# Side-chain replacements in a minibinder against a glycosyl transferase family 28 C-terminal domain-containing protein

The target was a glycosyl transferase family 28 C-terminal domain-containing protein from Streptosporangiales.

Target sequence: MGERVNTDARPLVLVTVGTDHHPFDRLTGWIERWLESRGGTVRCVVQNGTSRAVRGAECHTMLPHGELRTLMEQAAAIVCQGGPGGITESRSAGRLPIVVPRTARLGEHVDDHQIRFTQVMAASGRIALAGSEAELTAHLDAALAGPSRYRVTPDGGTSPVATTLLFGELVGDLVARPRGRARLRRD

Starting binder sequence: MSSSSSSSDDEKRDIMIYLIEEAEETLKKIKELLKKNDDDEEVIEGIRRKIKSLHFLVDILMELS

This is the structural model for those sequences.
Amino acid sequence: MGERVNTDARPLVLVTVGTDHHPFDRLTGWIERWLESRGGTVRCVVQNGTSRAVRGAECHTMLPHGELRTLMEQAAAIVCQGGPGGITESRSAGRLPIVVPRTARLGEHVDDHQIRFTQVMAASGRIALAGSEAELTAHLDAALAGPSRYRVTPDGGTSPVATTLLFGELVGDLVARPRGRARLRRD
Amino acid sequence: MSSSSSSSDDEKRDIMIYLIEEAEETLKKIKELLKKNDDDEEVIEGIRRKIKSLHFLVDILMELS
């Protein structure tokens, strides 16, 4: 049962940093500075995990999934880290997420694959990529000014059974392919 | 086709490998959740969310392949 009356008229921004044990203090710091610039005109909820709390936001180490989903459905903007879980959840809630990828160089992840992955997702229109503080700020300001620009039709998706079977086939194909063409390696 | 076509194929393969690694981690987490009390609604919902992440990963793999 969600709250039937929301007395906070401020637009909602939801930020999730994922469940990684590496802190993402770069992102929470960027959000904190942005909130200061907004002068209390934005309600911000942050699931901060192992990261520092954000001044001016309602911070939770973790949120129950149902509560998180409700917030996603209410949010004018969703900011998440560069993993597929947050992206999937935001899009299923009808939102185009603003995504800040983690980097290994800053101790945020074990490698830099999120950077390349999010570039591909942005190129296909699946996310709004924020590769810098300025880009994050621009996306957040745009989302508040025109929320419809950050809405998507939730993907219809493939059935769970079909997806599982296709996944097994794709993995088999990758293992069987020779390097550089149809097969990645020979057994 | 341009000479960068080979480099583009290497980039696709790297991304596909990353997606496979993310799927393996997701399956590992599903297995860990399955070892817990399966009557717990939070555990059941956790598994469902991770299956949705697998759907997303497979959709991307299909587009890249």
């Amino acid at each position: 049962m969600g709250e039937r009356v929301n007395t906070d008229a401020r637009p909602l921004v939801l930020v999730t940093v994922g469940t990684d044990h590496h802190p993402f203090d770069r992102l929470t710091g960027w959000i904190e500075r942005w909130l200061e610039s907004r002068g209390g005109t934005v309600r911000c909820v942050v699931q901060n995990g192992t990261s520092r709390a954000v001044r001016g936001a309602e911070c939770h180490t973790m949120l129950p999934h149902g509560e998180l989903r409700t917030l996603m459905e209410q949010a004018a903007a969703i900011v998440c880290q560069g993993g597929p879980g947050g992206i999937t959840e935001s899009r299923s809630a009808g939102r185009l997420p603003i995504v800040v990828p983690r980097t290994a160089r800053l101790g945020e992840h074990v490698d830099d694959h999120q950077i390349r992955f999010t570039q591909v997702m942005a190129a296909s229109g699946r996310i709004a990529l924020a590769g810098s503080e300025a880009e994050l700020t621009a996306h957040l300001d745009a989302a508040l000014a025109g929320p419809s620009r950050y809405r998507v039709t939730p993907d219809g998706g493939t059935s769970p059974v079909a997806t599982t079977l296709l996944f097994g086939e794709l993995v088999g194909d990758l293992v069987a392919r020779p390097r550089g063409r149809a097969r990645l390696r020979r057994d | 086709m341009s000479s960068s076509s080979s480099s583009s194929d290497d980039e696709k393969r790297d991304i596909m490998i990353y997606l496979i690694e993310e799927a393996e981690e997701t399956l590992k987490k599903i297995k860990e959740l399955l070892k817990k009390n399966d009557d717990d609604e939070e555990v059941i919902e956790g598994i469902r969310r991770k299956i949705k992440s697998l759907h997303f990963l497979v959709d991307i793999l299909m587009e890249l392949s």

All structures and binding effects described here were predicted by modeling and have not been tested experimentally.

## L to I at position 54

Versus the starting design, the mutant with L to I at binder position 54 was predicted to be about an equally good binder. In the binder's second helix, L54 had only grazed target T163, whereas isoleucine rested against target F167. This hydrophobic contact brought no evident advantage, and the starting design remained the incumbent.

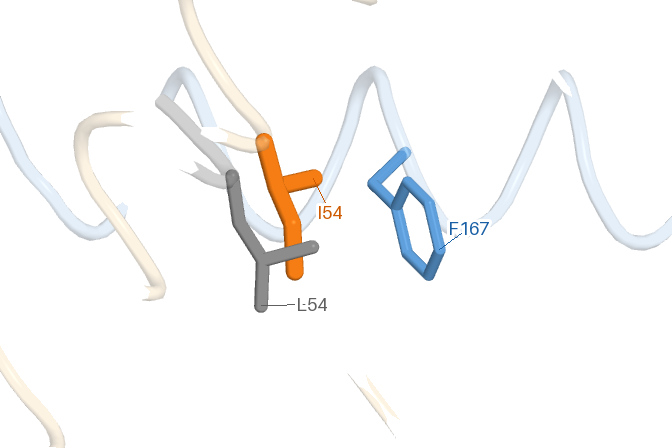
L to I at position 54 beside target F167, with the old side chain gray, the new one orange and target residues blue. Each close-up shows one of several predicted models, with close polar atoms joined by dashes; the text goes by what most predictions agree on, which may be fewer bonds.

## E to N at position 42

Modeling suggested that, upon E to N at position 42, the binder retained its affinity. Neither side chain engaged the target from this second-helix site, so the charge appeared dispensable in this pose. The incumbent stayed.

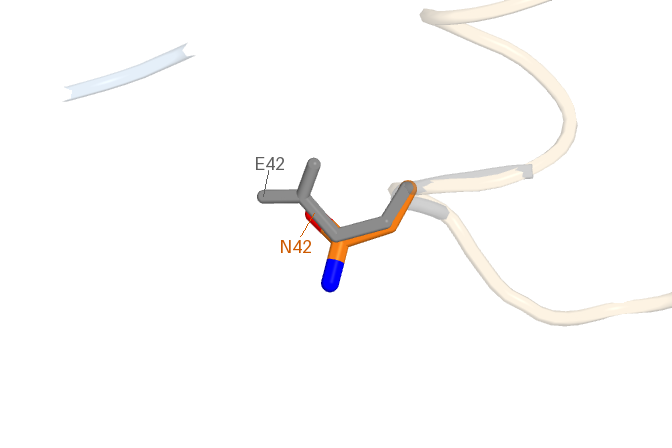
E to N at position 42, with the old binder overlaid on the new pose and no target residue near enough to draw.

## D to E at position 9

Under D to E at position 9, predicted affinity hardly moved. The replacement lengthened an acidic side chain in the first helix without establishing a target contact, and was not kept.

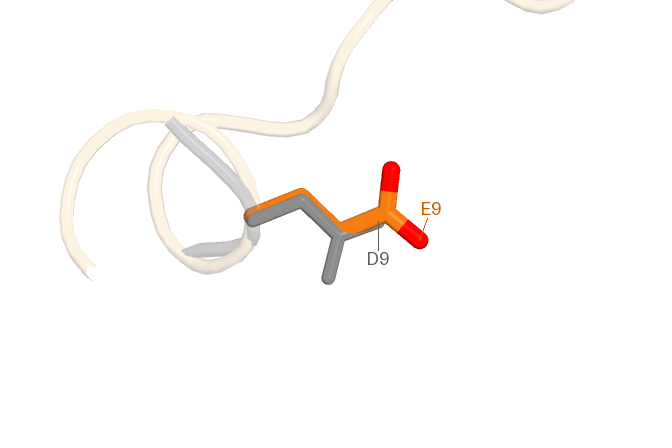
D to E at position 9, with the old binder superimposed on the new pose and no target residue within drawing range.

## S to T at position 53

Versus the incumbent, the mutant with S to T at position 53 was predicted to be the stronger binder. Serine, in the second helix, had merely brushed target G85 and T88, while threonine sat against target P84. Its added methyl group plausibly improved the fit to the proline ring at little cost in space. This mutant became the incumbent.

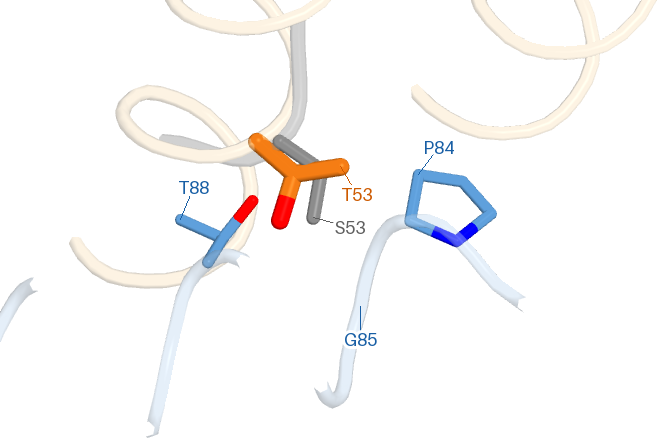
S to T at position 53, with target P84, G85 and T88.

## K to R at position 52

Modeling suggested that, upon K to R at position 52, the binder gained affinity. Lysine had lain at the fringe of target T88 and S92. Arginine formed a salt bridge with target E89, although it also approached the positive charge of target R69.

The binder settled differently: its F56 gained contact with target T88, its R49 lost a salt bridge to E89, and its V58 left target T163 and F167. The broad guanidinium group may have suited E89 well enough to offset these costs. R52 was carried forward.

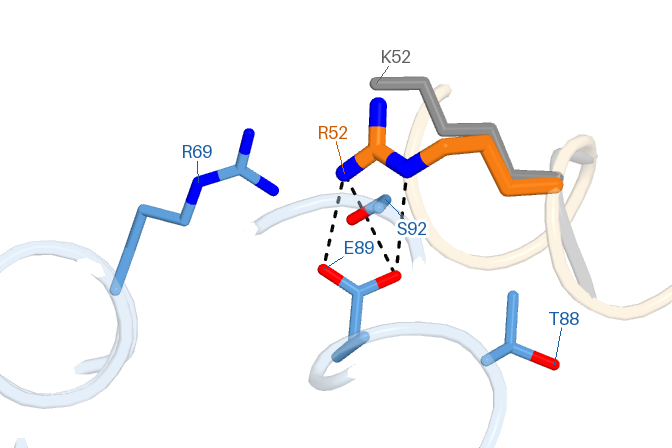
K to R at position 52, with target R69, T88, E89 and S92 and the old binder overlaid on the new pose.

## L to Y at position 57

Under L to Y at position 57, predicted affinity fell steeply. Both side chains met target P84 from the second helix, but in the mutant, binder E22 lost its own contact with that proline. The large phenolic ring probably crowded a site better suited to an aliphatic group. L57 was retained.

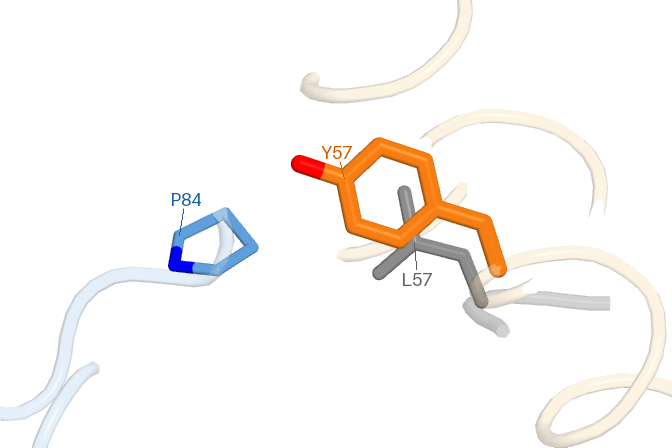
L to Y at position 57, with target P84.

## Y to H at position 18 and T to H at position 53

Versus the incumbent, this double mutant was predicted to be a much weaker binder. In the first helix, Y18 had lain against target H113 and F117, and histidine kept only H113. At position 53, histidine left target P84 for G85 and T88 and hydrogen-bonded to target E89. The lost nonpolar contacts may have outweighed that bond, though neither replacement could be blamed alone. Both were discarded.

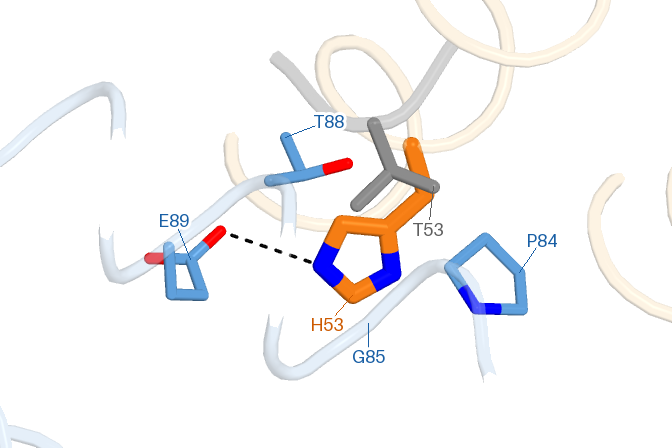
T to H at position 53, with target P84, G85, T88 and E89.

## R to A at position 49 and K to Y at position 50

Modeling suggested that, upon these two second-helix replacements, the binder gained affinity. R49 had hydrogen-bonded to target H65 and touched both it and target E89. Alanine kept only the E89 contact, while tyrosine, replacing an unengaged lysine, laid its ring against H65.

The binder also repositioned. Its E42 now met target P64 and hydrogen-bonded to the backbone of target H65 and G66, while its I60 left target R126. The gain may have come from this broader hold around H65, but the replacements were not tested separately. Both entered the incumbent.

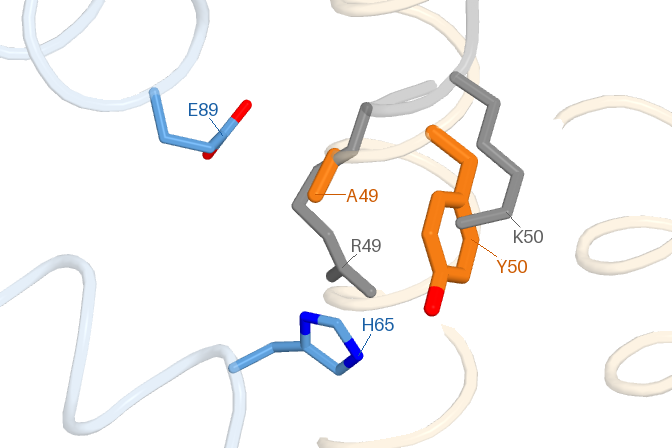
R to A at position 49 and K to Y at position 50, with target H65 and E89.

## E to D at position 11 and L to Y at position 54

Under this pair of replacements, predicted affinity stayed about level. The shorter aspartate gave up the salt bridge from binder E11, in the first helix, to target R116. Tyrosine lost the contact that L54 by then made with target F167, as did binder V58. These interactions appeared expendable, but the incumbent was not displaced.

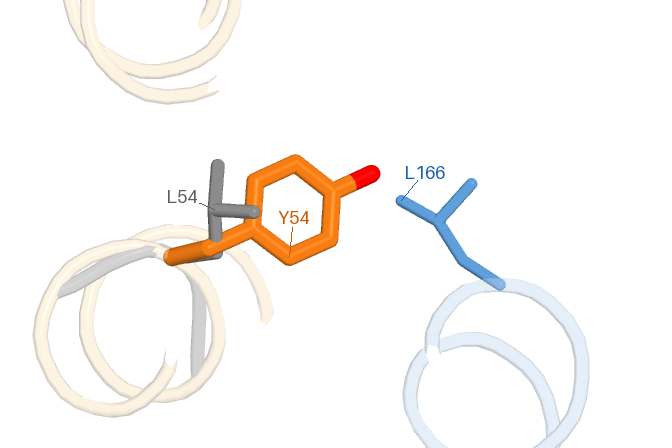
L to Y at position 54, with target L166 and the old binder superimposed on the new pose.

## I to S at position 51

Versus the incumbent, the mutant with I to S at position 51 was expected to bind about equally well. Neither residue held a persistent target contact, which may explain why a small polar group could stand in for a hydrophobic one. Binder E42 lost its bond to the target G66 backbone without evident penalty. I51 stayed.

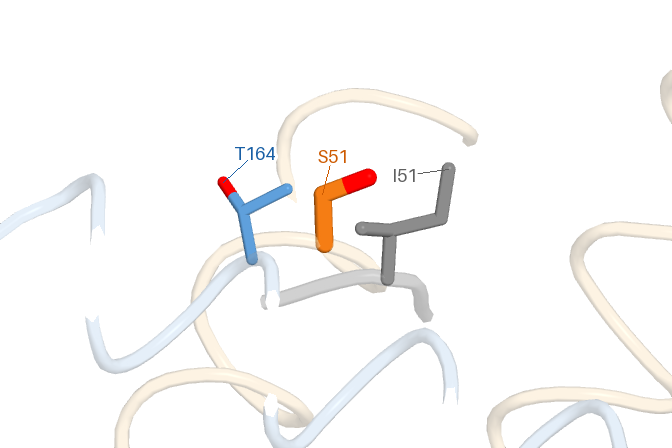
I to S at position 51, with target T164.

## D to T at position 39 and L to I at position 57

Modeling suggested that, upon these replacements, the binder gained affinity. Position 39, in a loop, engaged the target neither before nor after, and isoleucine preserved leucine's contact with target P84. The new contacts arose in the first helix: binder I15 reached target F117, while Y18 met P84 and hydrogen-bonded to target Q114. Binder V58 lost contact with target F167.

Isoleucine's branching may have let the helices settle better around P84, though a contribution from the loop could not be excluded. Both replacements were carried forward.

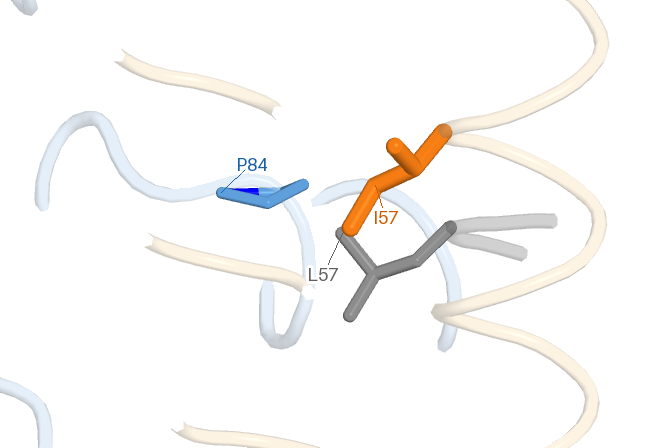
L to I at position 57, with target P84.

## Y to M at position 18 and E to L at position 42

Under these two replacements, predicted affinity moved downward. Methionine kept target H113 and F117 but lost tyrosine's contacts with P84 and Q114, including the hydrogen bond. Leucine, lacking a carboxylate, could not bond to the target backbone at H65 and G66, and also left P64. Either loss could have been responsible, and a new contact between binder A49 and target H65 did not compensate. The incumbent stood.

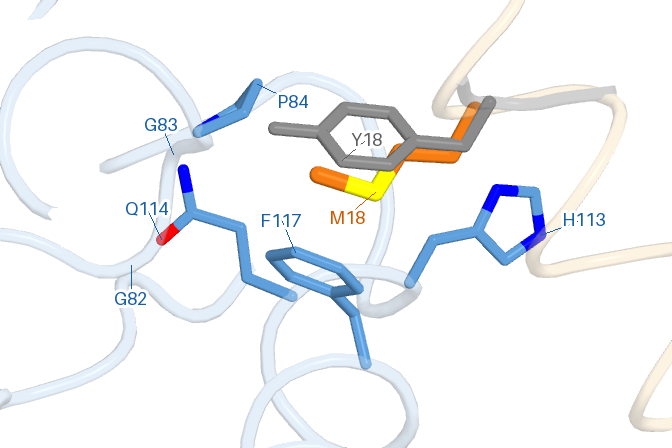
Y to M at position 18, with target residues including P84, H113, Q114 and F117 and the old binder overlaid on the new pose.

## S to I at position 8 and G to A at position 46

Versus the incumbent, this mutant was predicted to be a comparable binder. Position 8 remained clear of the target. Alanine made fuller contact with target H65 than glycine had, but binder Y50 lost a hydrogen bond to H65, and binder E11 its salt bridge to target R116. The effects may have canceled, and neither replacement was kept.

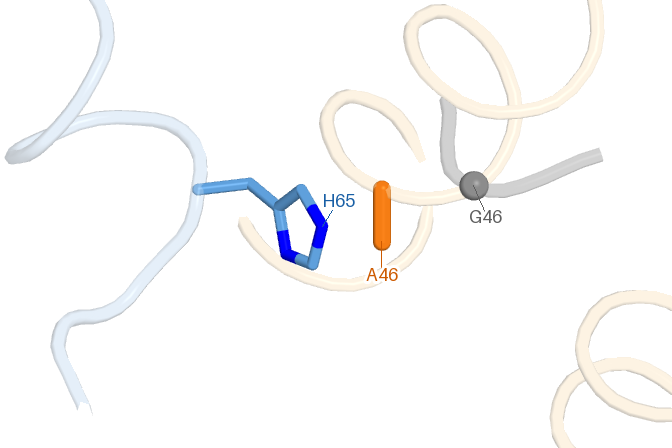
G to A at position 46, with target H65.

## H to A at position 55

Modeling suggested that, upon H to A at position 55, the binder retained its affinity. Histidine had hydrogen-bonded to target T158 and rested against it and T163, whereas alanine touched T164. Binder E11 again lost its salt bridge. The imidazole thus seemed to contribute little on balance, although it remained in the incumbent.

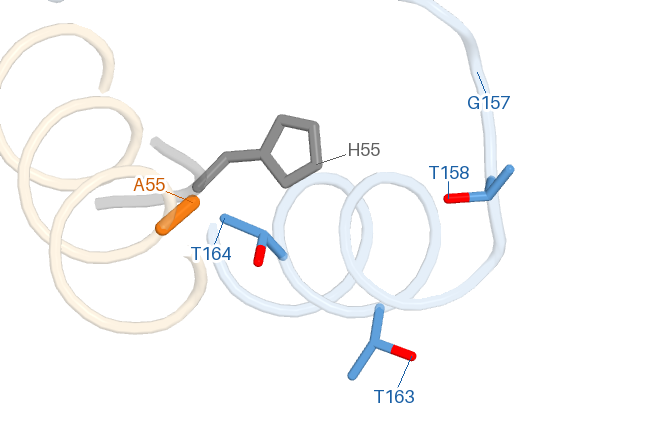
H to A at position 55, with target G157, T158, T163 and T164.

## Y to W at position 18 and K to R at position 28

Under these replacements, predicted affinity was essentially unchanged. Tryptophan covered target P84, H113, Q114 and F117 as tyrosine had, but without the hydrogen bond to Q114, and binder I15 lost contact with F117. Position 28 engaged nothing on the target in either form. Broad aromatic coverage therefore seemed more important at position 18 than the hydroxyl group. The incumbent was kept.

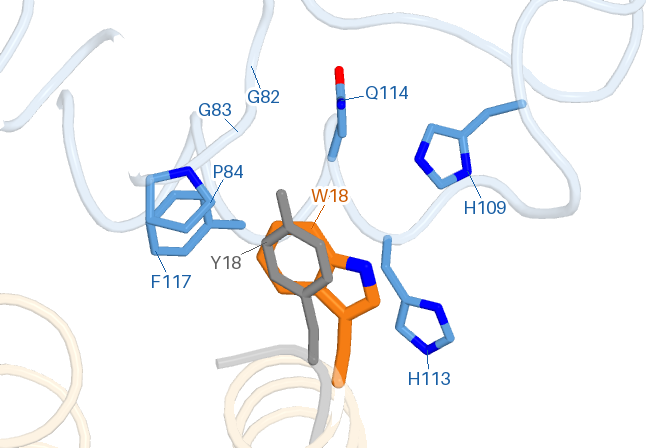
Y to W at position 18, with target residues including P84, H113, Q114 and F117.

## L to A at position 27

Versus the incumbent, the mutant with L to A at position 27 was expected to bind about as well. This first-helix leucine had touched target F167 in the starting design but no longer met the target, so shortening it removed no interface contact. The replacement was not adopted.

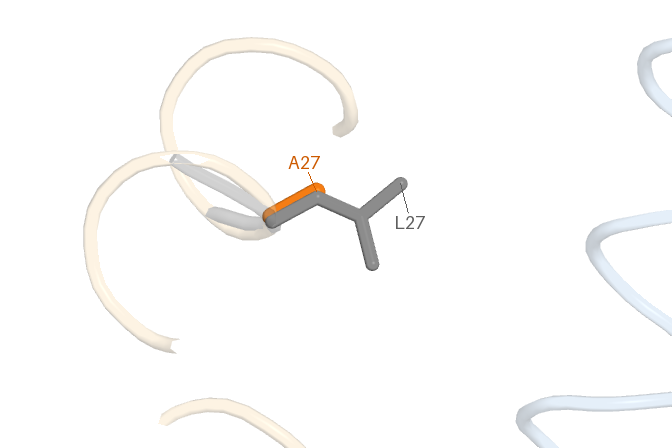
L to A at position 27, with the old binder overlaid on the new pose and no target residue close enough to show.

## D to T at position 14 and K to Y at position 29

Modeling suggested that, upon these first-helix replacements, the binder kept its affinity. Threonine preserved aspartate's contact with target H113, while tyrosine forfeited lysine's hydrogen bond to target T19. Binder L54 and H55 also slipped from target F167 and T158, respectively, consistent with their earlier tolerance of replacement. The incumbent remained.

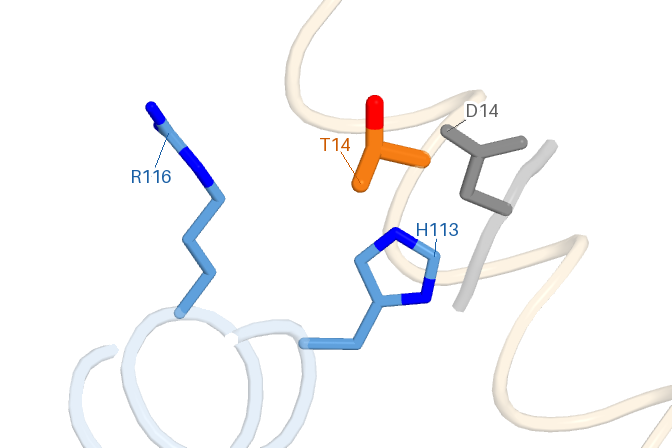
D to T at position 14, with target H113 and R116.

## S to T at position 7

Under S to T at position 7, predicted affinity showed no clear movement. Near the binder's N-terminus, neither side chain engaged the target, and serine was retained.

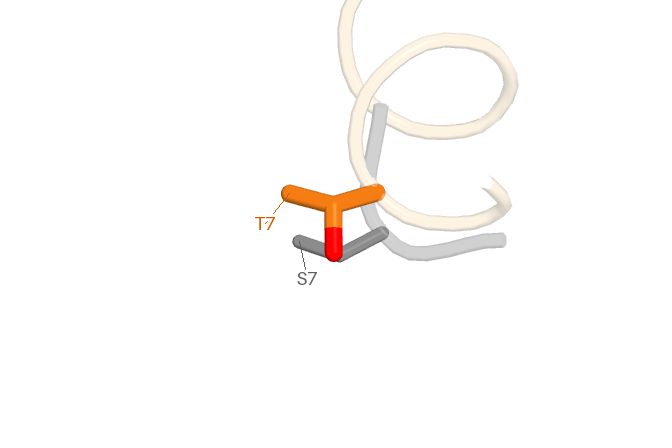
S to T at position 7, with no target residue near enough to draw.

## The resulting binder and the target's preferences

The best design overall combined T39, A49, Y50, R52, T53 and I57. It was predicted to bind far better than the starting design, with a confidently modeled interface.

Final binder sequence: MSSSSSSSDDEKRDIMIYLIEEAEETLKKIKELLKKNDTDEEVIEGIRAYIRTLHFIVDILMELS

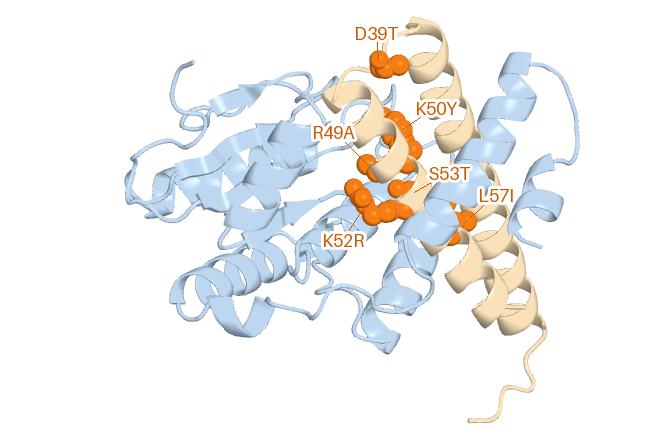
The whole final complex, with the target pale blue, the binder pale orange and side chains that differ from the start as orange spheres.

The predictions favored close, largely nonpolar contact around target P84: a compact threonine at binder position 53, an aliphatic residue at 57, and a large aromatic at 18 that also spanned target H113, Q114 and F117. Binder F56 and I60 extended this surface to target M121 and R126, and E63 paired with R126, though these three were never varied.

Around target E89 and H65, the models favored arginine at binder position 52 and alanine at 49 together with tyrosine at 50. Once the binder had repositioned, glutamate at 42 supplied hydrogen bonds to the target backbone. Contacts from binder positions 11, 29, 54 and 55 appeared dispensable.

The predictions argued most strongly against tyrosine at 57 and against paired histidines at 18 and 53, and also disfavored methionine at 18 combined with leucine at 42.